The target was a DUF4160 domain-containing protein from Hyphomicrobiales.

Target sequence: MPTVLRWGPYRAFFYSNESGEPAHVHVRAGNSEAKFWLHDLSIAVNAGFSAHEIDAILRHLRSHRELLEGKWHEHFGN

Starting minibinder sequence: DRLERELERLAREIARVARSKGRDAAYSYDRGKPPAFRINIDGRDYIFVLSDSSDASRRSEIRIARRLLERLRSQ

Predicted complex (target, then binder):
């Protein structure tokens, strides 16, 4: 599963078996994981991040949305 | 939906196991748009939003829920 971005304790990545879905990204740090749809950066899963951490993650993802969408297309052709 | 039912079972089990470990935990079904399975453990929410998604996406969400459950069981 390729890492797309790294910052601080966070790692953003795609799972390889999710082709054909709307573009999304997973973010992990330690034992916590979240999933976000790239189209509108709405949350699909929050498993262990606080609200403050989600806000910080979203700020970083917003700064890199075009990169993330481009890498999704490159990886899945979608 | 079989995968959605499995995710709900996991969410309920997460709350049950957390309670068995002495945590203040509850499962609820959030009826919003989209709906969600919500687990609160000691004031912190764990949320699985039931947006329209493929089986592969649902399986990845199930995988996340299973990791949370395994971590709780090991505490």

All structures and binding effects described here were predicted by computer rather than measured in a laboratory.

Round 1 tried P34->N, and predicted affinity decreased. Neither residue at this binder loop position kept contact with the target. Elsewhere, some contacts formed, while binder S51 and S53 left target W37. Removing a rigid proline may have acted indirectly, but the contacts gave no clear cause. The starting design remained the current lead.

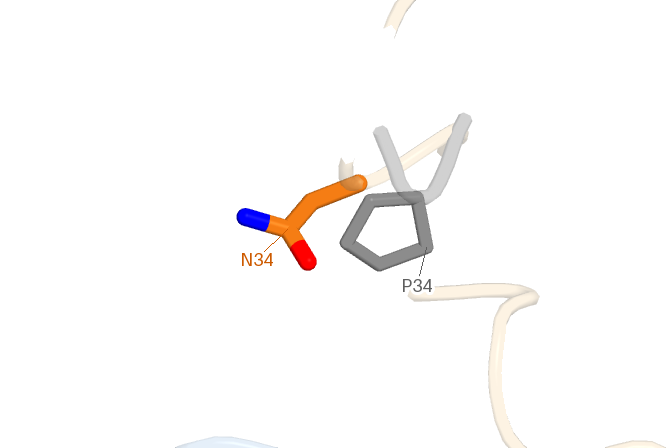
P34->N, with the old side chain gray and the new one orange; target residues, blue in close-ups, are too distant to appear here. In every panel, a dashed line is a polar contact in that particular model; the description keeps to bonds found in a majority of the models.

With A56->N in round 2, predicted affinity increased. The alanine, in the binder's second helix, had rested against target E18, whereas the asparagine had no lasting partner. The benefit may have arisen elsewhere: binder D45 gained a backbone hydrogen bond with target G48, and binder S60 a hydrogen bond to target K35. This became the current lead.

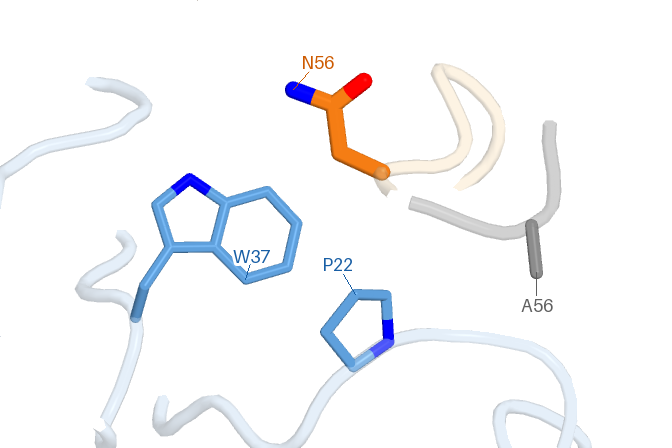
A56->N, shown with target P22 and W37.

Round 3, Y46->F, left predicted affinity essentially unchanged. On the binder's third strand, either ring lay against target A47 and G48, suggesting that the tyrosine hydroxyl added little. The current lead kept its tyrosine.

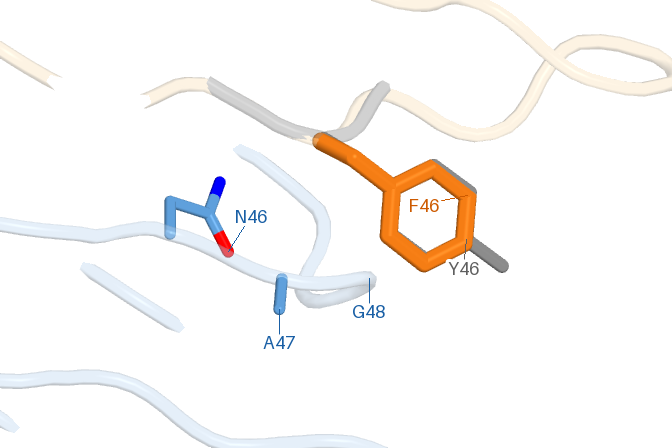
Y46->F beside target N46, A47 and G48.

Round 4 combined D45->E + I64->Y, and the predicted effect was negative. Binder strand position 45 kept its backbone bond to target G48. On the helix, tyrosine retained isoleucine's contacts with target E33 and V45 and also reached H26, but binder Y46 and E61 lost some packing. The larger ring may have crowded the site, though its effect was not isolated. Neither mutation was kept.

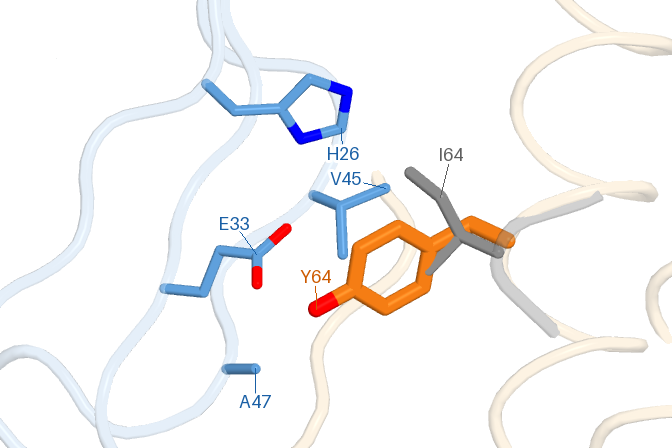
I64->Y among target H26, E33, V45 and A47.

For R44->Y + R63->M in round 5, predicted affinity was much lower. At binder strand position 44, tyrosine lost arginine's contact with target G48. At helix position 63, methionine still touched target Y15 but, being uncharged, could not keep the salt bridge to E18. Either loss could have mattered, and the pair was dropped.

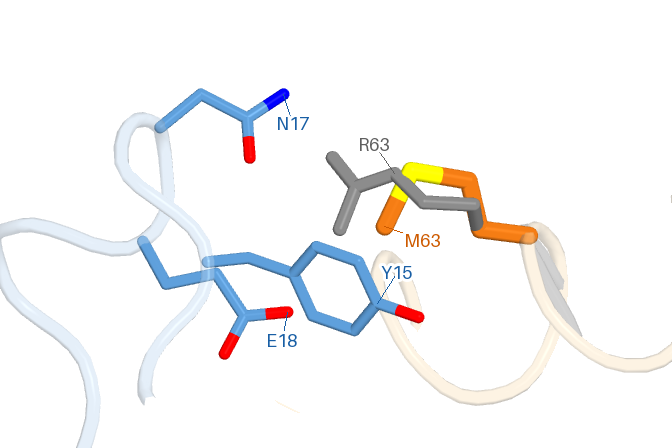
R63->M near target Y15, N17 and E18.

Round 6 brought I47->P + I64->V, and predicted affinity decreased sharply. The binder could not be placed reliably, so its new contacts were unknown. Binder I47 had shared a backbone hydrogen bond with target N46, and proline, lacking an amide hydrogen, could have disrupted that strand pairing. Valine also offered less bulk to target E33 and V45. The current lead stood.

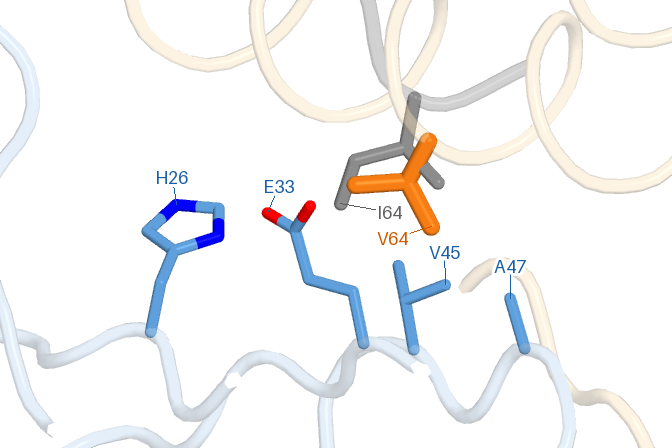
I64->V, shown with target H26, E33, V45 and A47.

In round 7, D55->S + E61->N had a strongly negative predicted effect. Binder helix position 55 did not engage the target in either form. Binder E61 had formed a salt bridge with target K35 and leaned on V45, but the shorter, neutral asparagine only grazed them. That seemed the likelier cause, although the mutations were tested and discarded together.

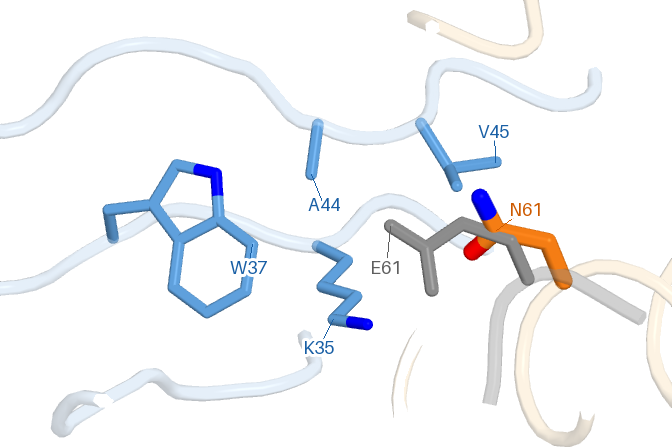
E61->N near target K35, W37, A44 and V45.

Round 8 tested R63->L + I64->R, and predicted affinity was far lower. No dependable binding arrangement emerged. Leucine removed the binder charge that had paired with target E18, while arginine put a charge where isoleucine had covered the hydrophobic target V45. Both were plausible costs, and neither mutation went forward.

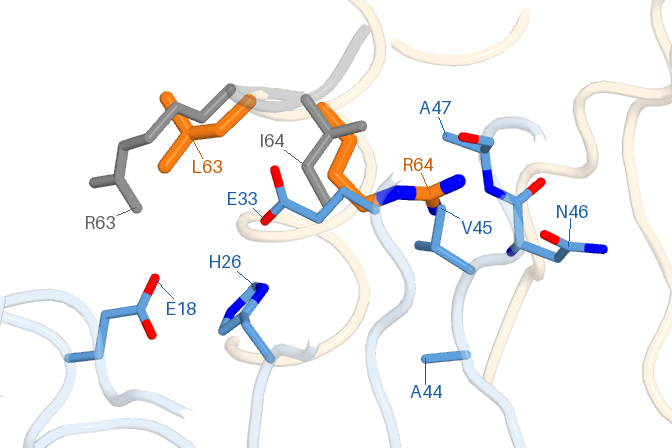
R63->L + I64->R, with target residues including E18, H26, E33 and V45.

E61->R + I64->A, in round 9, decreased predicted affinity greatly. The binder's placement was again uncertain. Judging from the old contacts, arginine may have repelled target K35, and alanine may have been too small to cover target V45. The current lead was retained.

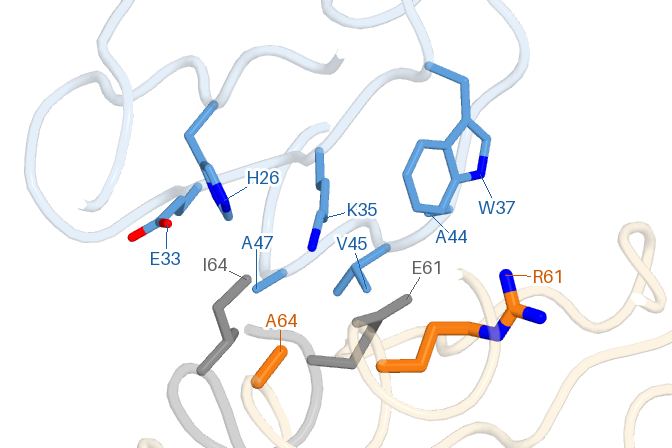
E61->R + I64->A, with target residues including E33, K35 and V45.

Round 10 paired F48->V + E61->M, and the predicted effect was strongly negative. Binder F48 on the strand and E61 on the helix had both touched target V45. The new complex was too uncertain to read, but losing an aromatic ring and the charge facing target K35 may have weakened this patch. The pair was set aside.

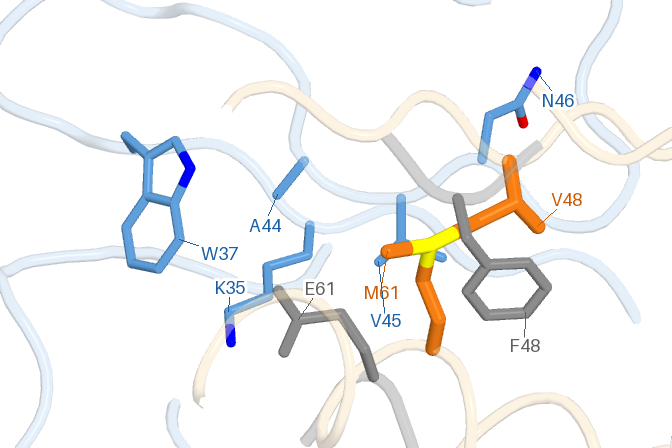
F48->V + E61->M, with target residues including K35, W37 and V45.

After I47->W + S60->R in round 11, predicted affinity was much lower. Tryptophan kept the backbone bond to target N46 and added packing against I43 and N46. Arginine traded serine's hydrogen bond to target K35 for contacts with Y15 and S16 and a salt bridge to E18. However, binder D45 lost its backbone bond to target G48, so fitting these bulky residues may have disturbed the strand pairing. Neither was adopted.

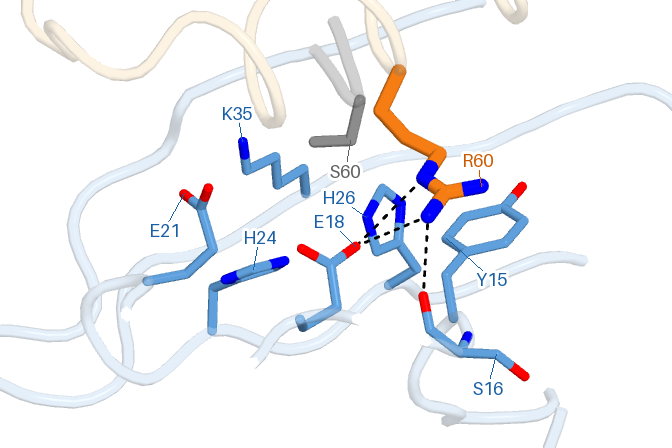
S60->R, with target residues including Y15, S16, E18 and K35.

Round 12 introduced V49->F + D52->G, and predicted affinity was higher. On the binder strand, phenylalanine preserved valine's backbone bond and packing with target A44 and extended to I43. Loop position 52 had no stable target contact before or after. The added hydrophobic contact was a plausible reason, although glycine's flexibility could also have contributed. Both mutations entered the current lead.

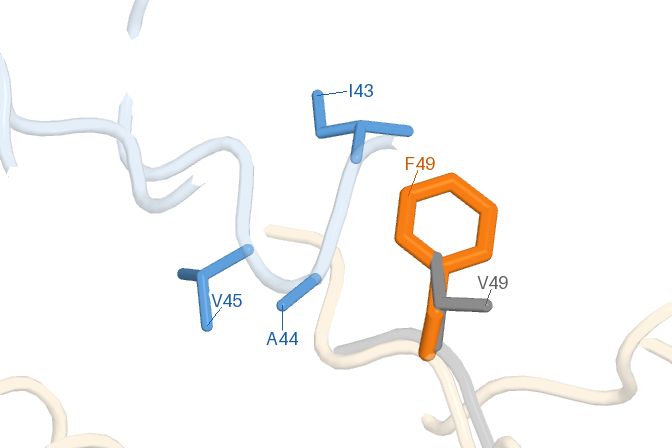
V49->F beside target I43, A44 and V45.

In round 13, R44->M decreased predicted affinity steeply. Methionine still lay against target G48 but could not supply arginine's hydrogen bond to that residue's backbone. As a lone mutation, it suggested that the charged, hydrogen-bonding tip mattered beyond simple packing. The binder kept R44.

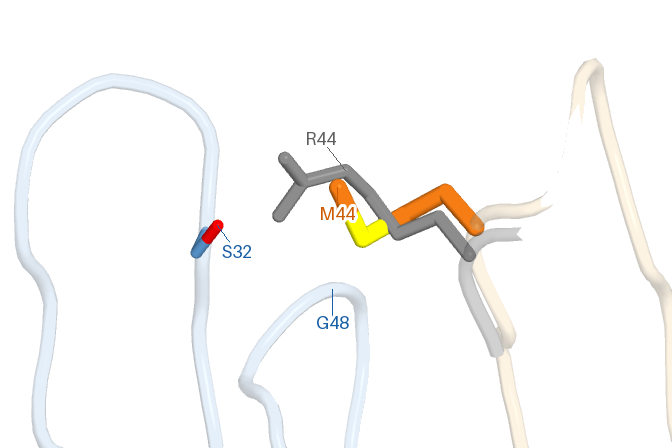
R44->M near target S32 and G48.

Round 14 tried R67->Y, with a negative predicted effect. This binder helix arginine had hydrogen-bonded to target Y15 and formed a salt bridge with E33, despite the nearby positive charge of target R28. Tyrosine made no persistent contact, and binder R44 also lost its bond to target G48. Those losses apparently outweighed any relief from repulsion, and R67 stayed.

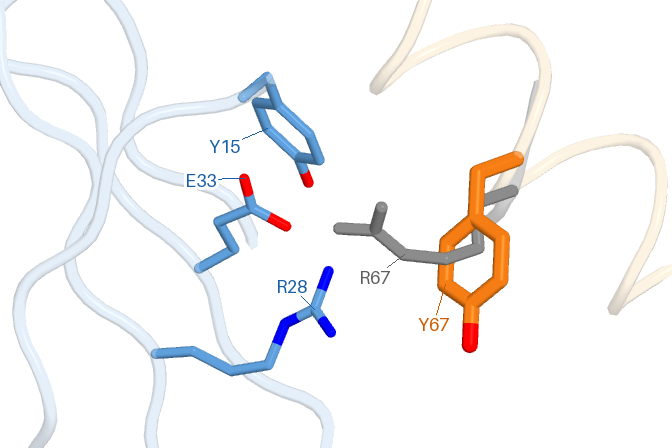
R67->Y, shown with target Y15, R28 and E33.

With F49->V + R67->W in round 15, predicted affinity was lower. Valine gave up the contact with target I43, while tryptophan touched target N31 in place of arginine's bonds to Y15 and E33. Both losses may have contributed, and the current lead was unchanged.

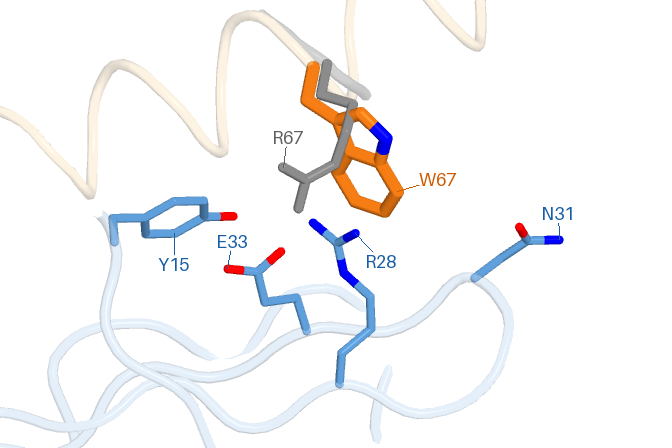
R67->W among target Y15, R28, N31 and E33.

Round 16, R44->V + R71->P, produced a large decrease in predicted affinity. Valine touched target G48 without hydrogen-bonding to it. Proline lost binder R71's packing and hydrogen bond with target N31, and may also have distorted the second helix. Their costs could not be separated, and both were rejected.

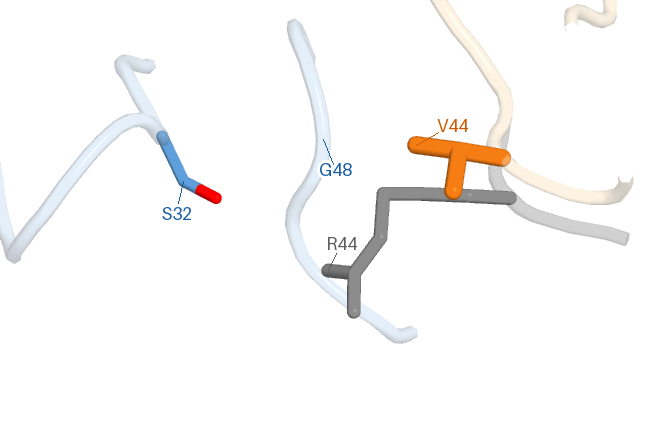
R44->V near target S32 and G48.

Round 17 tested N56->A + S60->D, and predicted affinity increased. The restored alanine settled against target E21, which asparagine had only brushed, and binder S57 gained hydrogen bonds to E21. Aspartate replaced serine's contacts with a salt bridge to target K35 and a hydrogen bond to H26. These gains apparently outweighed its closeness to the acidic target E18 and E21 and the salt bridges lost by binder E61 and R63. Both mutations were kept, with neither tested alone on this background.

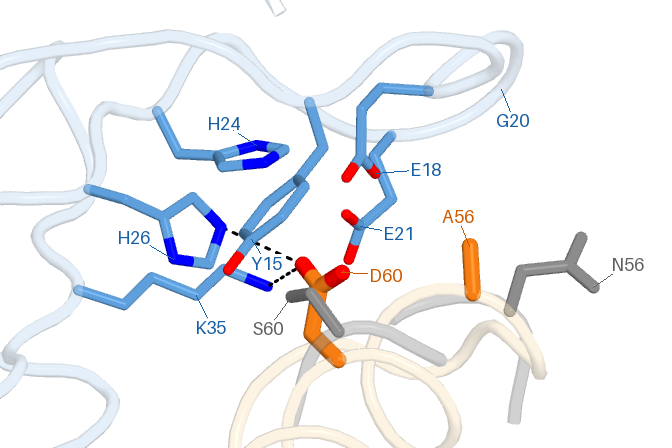
N56->A + S60->D, with target residues including E18, E21, H26 and K35.

That design was the best overall, with predicted affinity far higher than at the start. Since position 56 had returned to alanine, its net mutations were V49->F + D52->G + S60->D.

Final sequence: DRLERELERLAREIARVARSKGRDAAYSYDRGKPPAFRINIDGRDYIFFLSGSSDASRRDEIRIARRLLERLRSQ

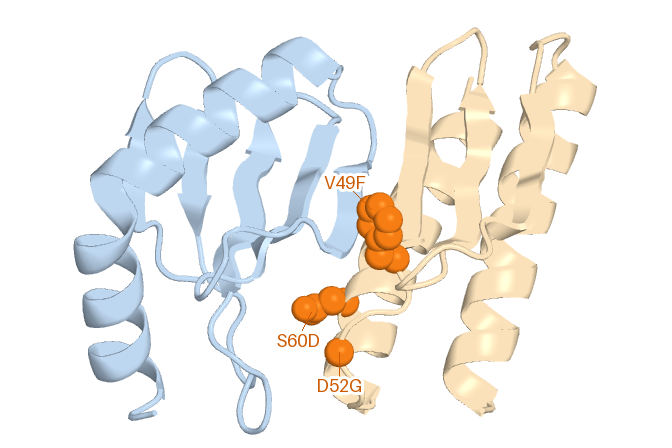
The final complex, with the target pale blue, the binder pale orange and side chains that differ from the start as orange spheres.

Taken together, the predictions favored a binder that met this target with a strand and a helix. On the strand, binder positions 45, 47 and 49 paired through their backbones with target G48, N46 and A44. Aromatic side chains at binder 46, 48 and 49 covered that largely hydrophobic stretch, with tyrosine or phenylalanine serving equally at 46. Arginine was preferred at binder 44, probably for its polar tip.

On the helix, the predictions favored isoleucine at binder 64 against target V45, surrounded by polar residues: acidic D60 and E61 near target K35, R67 facing target E33, and R71 reaching target N31. Support for F49, G52, D60, E61, I64 and R71 came only from paired mutations, so their individual shares remained uncertain.

The predictions disfavored variants that replaced the interface arginines, put proline into the strand or helix, removed the loop proline at binder 34, took the acid from 61, or resized or charged 64. They also cautioned against bulky additions that won new contacts while giving up backbone pairing.